# Antibody edits against a Bacillales helix-turn-helix regulator

An arginine that meets both antibody chains marks this site on a helix-turn-helix transcriptional regulator from Bacillales. All structures here are modelled, and all binding effects are predicted from them rather than measured.

Target: MRKWAEVKTSIESISDDRKKELEYLVGIVTVIREKRKQLGWTQQELAEKAGLKQSAIARLEGAAAIPSSTTMFKVAIALGLKIKLVEQED

Starting Fv: VH: QVQLQQSGPGLVKPSQTLSLTCGISGDSVSRIFVKWNWLRQSPSRGLEWLGRTYLLVKWTNDYAVSMKSRITINPDTSRNQFSLQLNSVTPEDTAVYYCARDPGTEDEGIYSVEVVWGRGTLVTVSS VL: QSVLTQPPSASGTPGQRVTISCSGSSSDIGDDVVNWYQQVPGKPPKLLIYYNDERASGVSDRFSGSKSGTSASLAISGLQSEDEADYYCEALDSDQNADVFGGGTKLTVL

Here is the predicted structure of the unmutated complex.
């Protein structure tokens, strides 16, 4: 079945684990952007507080790449956020 | 190497729909992080970004605010292409239309930054 | 629908350094991502500078970009005759829905 094979190939191109990773990225980006806006900060102001270039904040908020852990930690600290890992409910 | 092949009619009557297609070789329209853009260029309006489509978690479209009411951009994974439809055209929509591949990367520290452009398609909107 | 302003023309002699400015019509471009393109007549634009100050792949280090809170600049050092072209800035806002190009600068190499 041609359509089923095409759908299966698309599913295999984006595994369930890969989709979860991208959902985590989008979720993190959303929290960072909303917190920056809540504080009334520009990307430039957040970048200065985090010791980064404004372009690094733009990349992060635009989901142009998966950020390094160092970038994510610097931004979270600058925003006054904590990073916590919580167990998922089944 | 990535190449883009544009196709579509060069003459469209006012009030009709402009339709263009951009075929992709050397890459997949479904490549994650890669953004597939339509732009146009005219002497009176210069370069204008019209919109894009891309796959991240799901297919996402961004459209220029000025175009949102008239524009649709669709990927076609089976033909490895993406299309532009611009409704209700007027002579002011006469331009050279370009498709362009804006690369992405999975790693923040590694940026392969080469934007690949199609050759351009002159579309004239005239009676 | 914001406007980006570039000088309509610029010139220099071989070996000189030339800068081309890009500024917003009514607001600070400090939160925008600024890109720069070179366009040789008859060809589509070619990306030179990405994310304010990063060079695109294969672009000579004679080209550099910078952005302040009020404007952006493209600098070309060691000017060569093949640098004669049109140059465009592009600004993308933080929401990536207001992607605007400048009017272009025609660079003449004397």

Numbering is sequential along each chain. H: and L: mark the antibody's heavy and light chains, and unprefixed residues are the target's. Each round edits the best design so far and is compared with it; edits are discarded unless stated otherwise.

## Round 1

H:isoleucine 32 to valine with H:tyrosine 54 to arginine is predicted to be helpful, and both are kept. H:Val32 retains Leu22 and adds Ile14. The tyrosine had no stable partner, whereas H:Arg54 hydrogen-bonds to the backbone of Gly62 and Ala63. Arginine's donors plausibly suit this loop's carbonyls, though either edit could supply the gain.

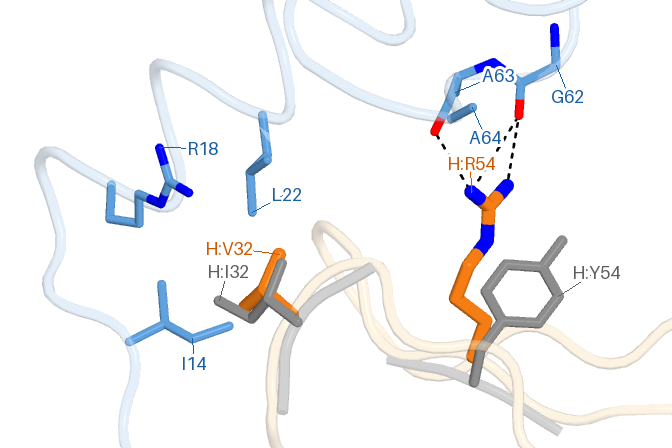
H:isoleucine 32 to valine and H:tyrosine 54 to arginine, old side chains gray and new orange, with target Ile14, Leu22, Gly62 and Ala63 blue. In every panel, a dashed line is a polar contact in that particular model; a bond that most other predictions lack is treated as absent in the text.

## Round 2

L:glycine 30 to lysine with L:aspartate 53 to lysine is expected to reduce affinity. L:Lys30 reaches Thr42, but the salt bridge from L:Asp53 to Lys53 disappears, the antibody shifts, and L:Asp31 loses Thr42 and Gln43. Added positive charge probably suits this basic surface poorly.

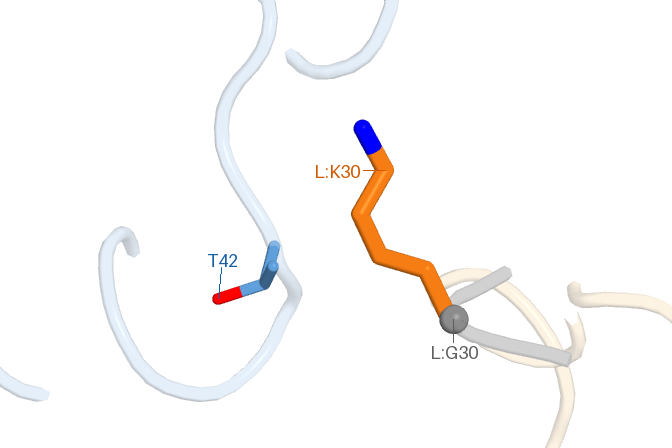
L:glycine 30 to lysine near Thr42, with the old binder superposed on the new pose.

## Round 3

H:glutamate 106 to aspartate plus L:aspartate 31 to lysine is predicted to be very harmful. Previously, H:Glu106 paired with Arg18, while L:Asp31 paired with Arg36 and hydrogen-bonded to the backbone of Gln43 and Gln44. The edited complex cannot be modelled reliably, so charge repulsion is only a possible cause.

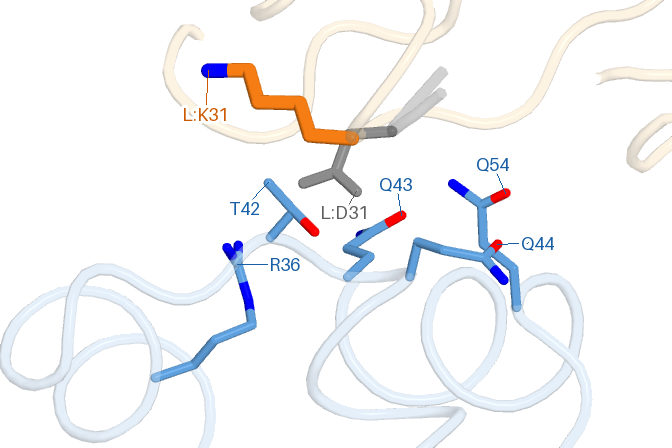
L:aspartate 31 to lysine, with Arg36, Gln43 and Gln44.

## Round 4

Sharply reduced affinity is expected from H:leucine 55 to isoleucine and L:asparagine 52 to arginine. H:Leu55 lay against Ile14, and L:Asn52 hydrogen-bonded to Gln54. Arginine may be too long here, but no dependable structure emerges to show it.

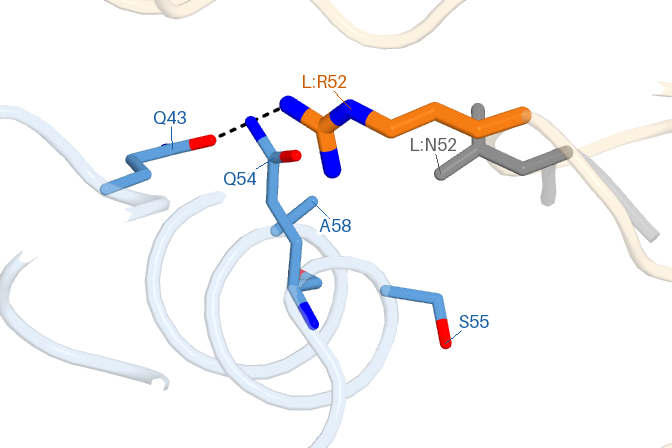
L:asparagine 52 to arginine, with Gln54, Ser55 and Ala58.

## Round 5

H:leucine 56 to tryptophan with L:glutamate 54 to aspartate is predicted to be harmful. The indole covers Leu22, Leu25, Val26 and Ala63, a patch leucine only grazed, and L:Asp54 still pairs with Arg59. However, H:Phe33 loses Ala64 and Ala65, and H:Arg54 loses Ala63, suggesting that the bulk displaces its neighbours.

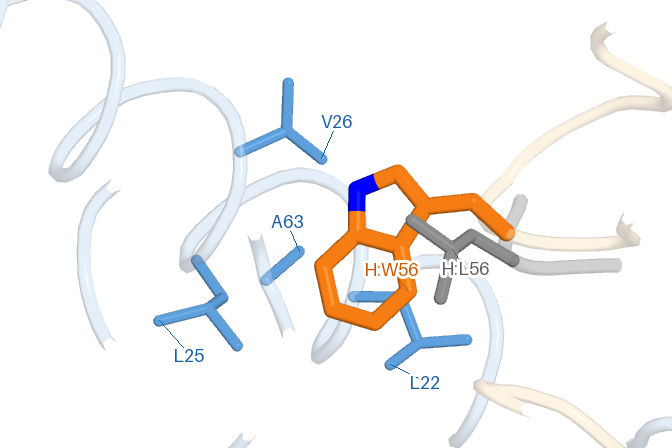
H:leucine 56 to tryptophan, with Leu22, Leu25, Val26 and Ala63.

## Round 6

Together, H:glycine 104 to isoleucine and L:aspartate 31 to histidine are expected to reduce affinity. H:Ile104 finds no lasting partner, and L:His31 keeps only Thr42. Losing aspartate's salt bridge and hydrogen bonds apparently outweighs gains elsewhere, including H:Asp107 pairing with Arg18.

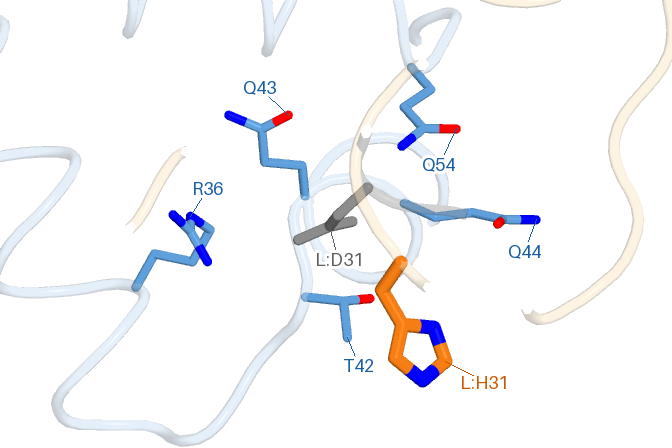
L:aspartate 31 to histidine, with Arg36, Thr42 and Gln43.

## Round 7

H:phenylalanine 33 to asparagine with L:aspartate 32 to glutamate is predicted to be harmful. The ring spanned Leu22, Leu25 and Ala64 through Ile66. In a shifted pose, H:Asn33 takes over the backbone bonds of H:Arg54, and L:Glu32 bonds through its backbone to Gln54. These polar contacts seem a poor substitute for hydrophobic burial.

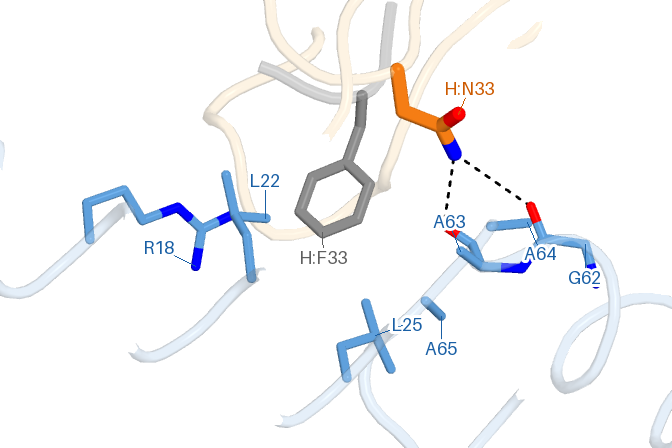
H:phenylalanine 33 to asparagine, with Leu22, Leu25, Gly62 and Ala63.

## Round 8

Affinity is expected to fall with H:valine 57 to glycine and L:glycine 30 to aspartate. H:Gly57 gives up valine's packing against Leu22 and Glu23, while L:Asp30 merely brushes Gln44 and Gln54, probably too little to compensate.

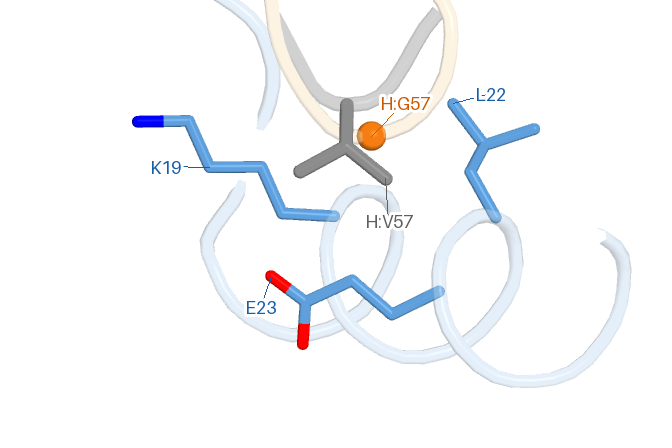
H:valine 57 to glycine, with Lys19, Leu22 and Glu23.

## Round 9

H:glycine 104 to threonine with H:tyrosine 111 to histidine is expected to enhance affinity, and both carry forward. Neither position holds the target firmly just before or after the change, so the contacts leave this gain unexplained.

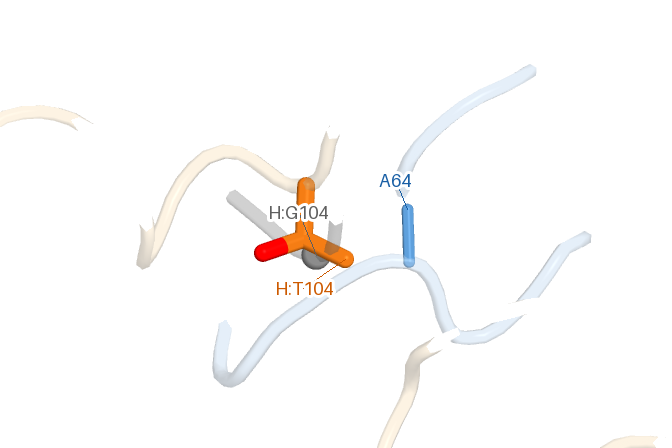
H:glycine 104 to threonine, with Ala64.

## Round 10

H:leucine 56 to methionine plus L:glycine 30 to glutamine is predicted to be strongly harmful. H:Met56 remains loosely engaged and L:Gln30 settles against Gln44, but H:Phe33 loses Ala63 through Ala65. That loss may outweigh new contacts, such as L:Asp95 pairing with Arg36.

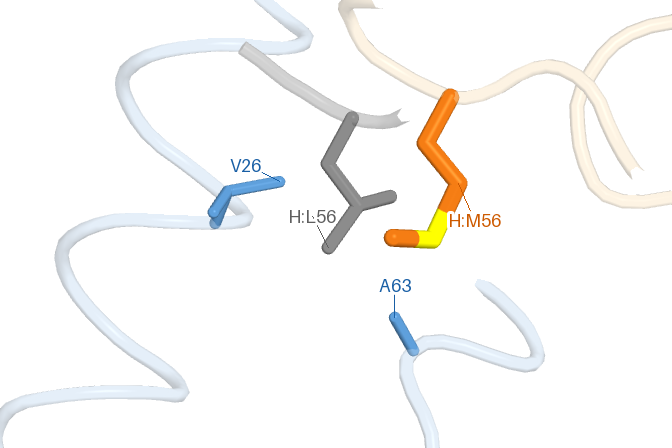
H:leucine 56 to methionine, with Val26 and Ala63.

## Round 11

Reduced affinity is expected from H:phenylalanine 33 to methionine and L:glutamate 54 to aspartate. The shorter acid preserves the Arg59 salt bridge. H:Met33 holds Ala65 and Ile66 but loses Leu22, Leu25, Ala63 and Ala64, suggesting that the ring's breadth matters alongside its hydrophobicity.

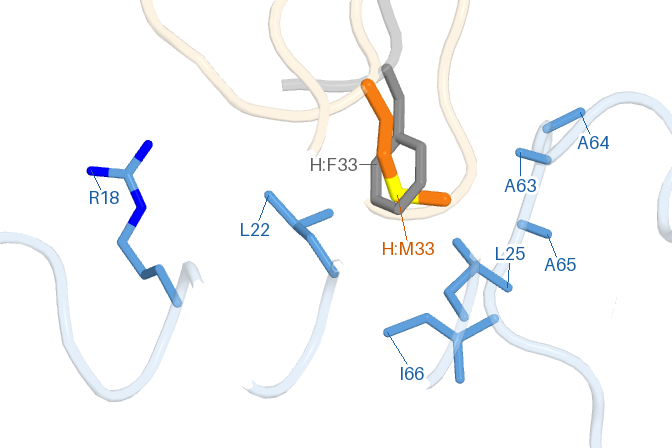
H:phenylalanine 33 to methionine, with Leu22, Leu25, Ala65 and Ile66.

## Round 12

L:tyrosine 51 to tryptophan with L:serine 94 to leucine is predicted to be very harmful. L:Trp51 retains Ser55 and Arg59, L:Leu94 gives up a faint Gln43 contact, and both reach Ala58. These contacts do not account for so large a loss.

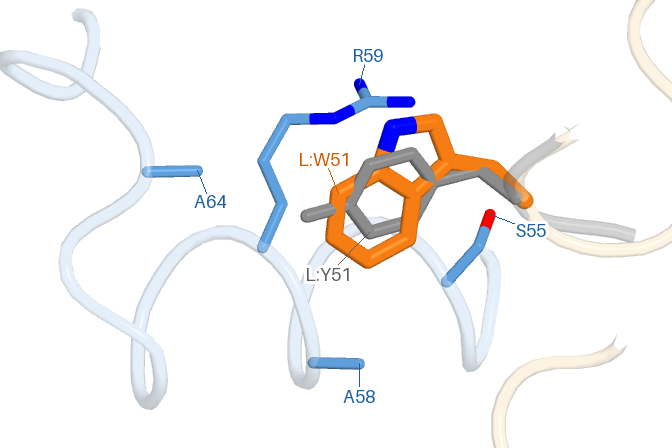
L:tyrosine 51 to tryptophan, with Ser55, Ala58 and Arg59.

## Round 13

L:aspartate 31 to glutamate and L:serine 94 to glutamate are jointly expected to reduce affinity. L:Glu94 gains a salt bridge to Arg36, but L:Glu31 keeps only Thr42 and loses the bonds to Gln43, Gln44 and Gln54. With its charge unchanged, its extra length is a likely problem.

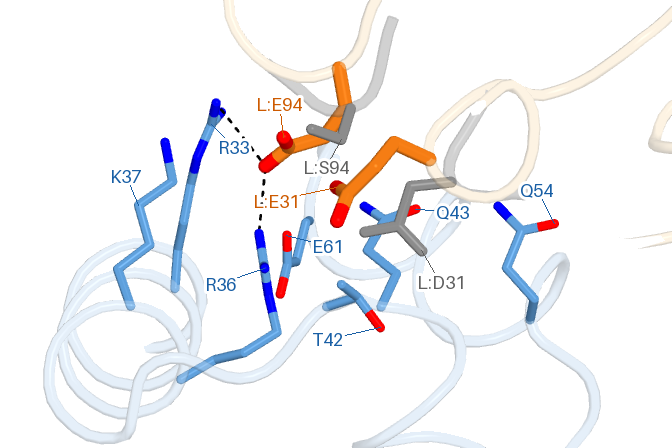
L:aspartate 31 to glutamate and L:serine 94 to glutamate, with Arg36, Thr42 and Gln43.

## Round 14

H:lysine 35 to arginine with H:proline 103 to valine is predicted to be helpful, and both are retained. Neither position steadily contacts the target, before or after. Yet H:Thr104 now meets Ala64, and H:His111 lies against Arg59 and hydrogen-bonds to it, perhaps because CDR-H3 settles differently.

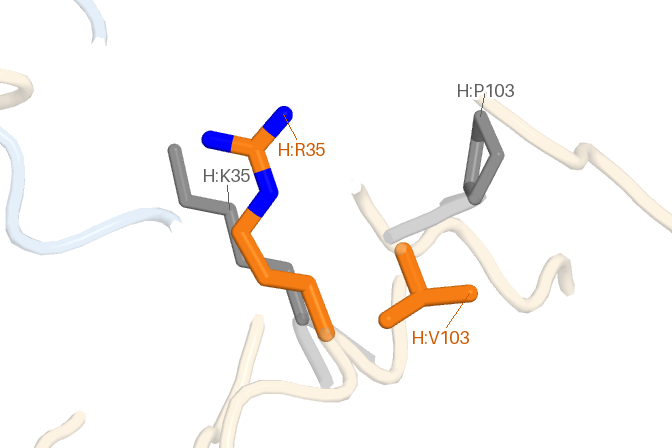
H:lysine 35 to arginine and H:proline 103 to valine, with no target residue near enough to draw.

## Round 15

H:arginine 54 to leucine plus L:aspartate 31 to tyrosine is expected to reduce affinity greatly. Both positions disengage, and L:Lys67 loses its bond to Gln54. Leucine's side chain cannot hydrogen-bond to Gly62 or Ala63, and tyrosine is probably too large for aspartate's place beside Gln43.

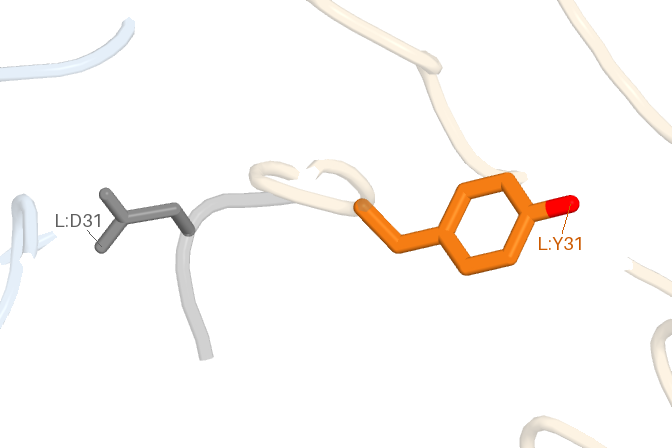
L:aspartate 31 to tyrosine, with the old binder superposed on the new pose and no target residue in drawing range.

## Round 16

L:aspartate 31 to valine with L:asparagine 52 to glycine is predicted to be severely harmful. L:Val31 keeps only its backbone bond to Gln54, and L:Gly52 loses asparagine's bond to that residue. Salt bridges to Lys53 and Arg33 also vanish, suggesting a wider loosening of the light chain.

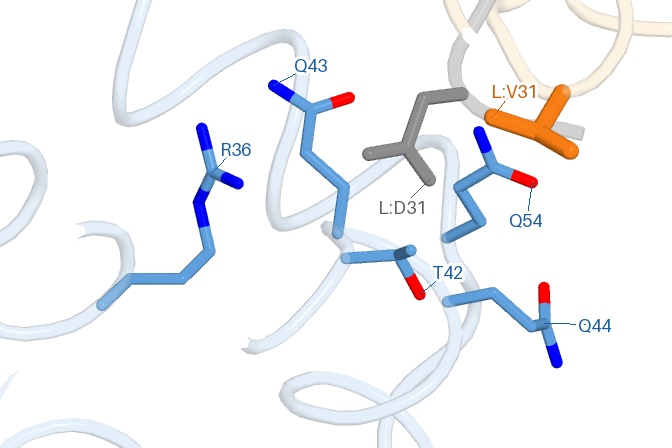
L:aspartate 31 to valine, with Gln43, Gln44 and Gln54.

## Round 17

Affinity is expected to drop with H:histidine 111 to lysine and L:aspartate 95 to histidine. H:Lys111 replaces a hydrogen bond to Arg59 with a nearby positive charge. L:His95 trades salt bridges to Arg33 and Lys37 for a hydrogen bond to Lys37. Both plausibly worsen the charge match.

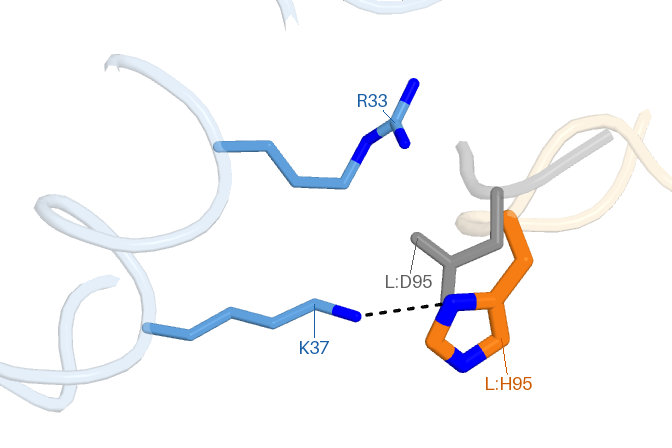
L:aspartate 95 to histidine, with Arg33 and Lys37.

## Round 18

H:phenylalanine 33 to serine with H:leucine 56 to alanine is predicted to be highly harmful. The small side chains only skim the hydrophobic patch, H:Arg54 loses its backbone bonds, and H:Leu55 leaves Ile14. The removed bulk may have supported these neighbouring contacts.

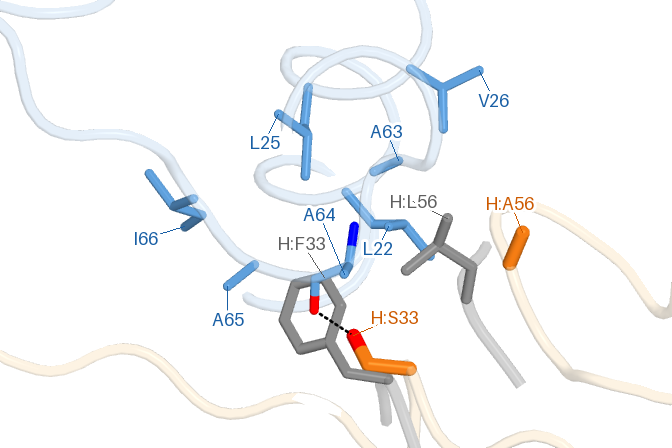
H:phenylalanine 33 to serine and H:leucine 56 to alanine, with Leu22, Leu25, Ala63 and Ala64.

## What the target favors

The best design comes from round 14 and is expected to have much higher affinity than the start. It carries H:Val32, H:Arg35, H:Arg54, H:Val103, H:Thr104 and H:His111, and its interface is modelled with confidence.

Final Fv: VH: QVQLQQSGPGLVKPSQTLSLTCGISGDSVSRVFVRWNWLRQSPSRGLEWLGRTRLLVKWTNDYAVSMKSRITINPDTSRNQFSLQLNSVTPEDTAVYYCARDVTTEDEGIHSVEVVWGRGTLVTVSS VL: QSVLTQPPSASGTPGQRVTISCSGSSSDIGDDVVNWYQQVPGKPPKLLIYYNDERASGVSDRFSGSKSGTSASLAISGLQSEDEADYYCEALDSDQNADVFGGGTKLTVL

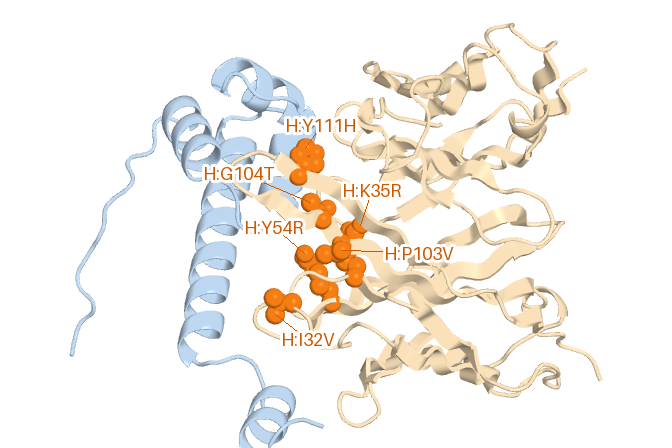
The final complex, target pale blue and binder pale orange, with changed side chains as orange spheres.

Because edits came in pairs, preferences at single positions are inferences. On the heavy chain, the predictions favor an aromatic H:Phe33 between Leu22, Leu25 and the Ala63–Ile66 loop, with H:Arg54 donating hydrogen bonds to the adjacent backbone. Medium aliphatic side chains surround them at H:Val32, H:Leu55, H:Leu56 and H:Val57.

On the polar side, they favor a short acid at L:Asp31 for the Gln43–Gln44 backbone and an amide at L:Asn52 for Gln54. Acids meet the basic residues: L:Asp53 with Lys53, L:Asp95 with Arg33 and Lys37, and L:Glu54 and H:Glu106 with Arg59, which also rests against L:Tyr51 and H:His111.

The predictions disfavor replacing H:Phe33 or L:Asp31, placing positive charge beside the target's basic residues, and adding bulk at the expense of established contacts.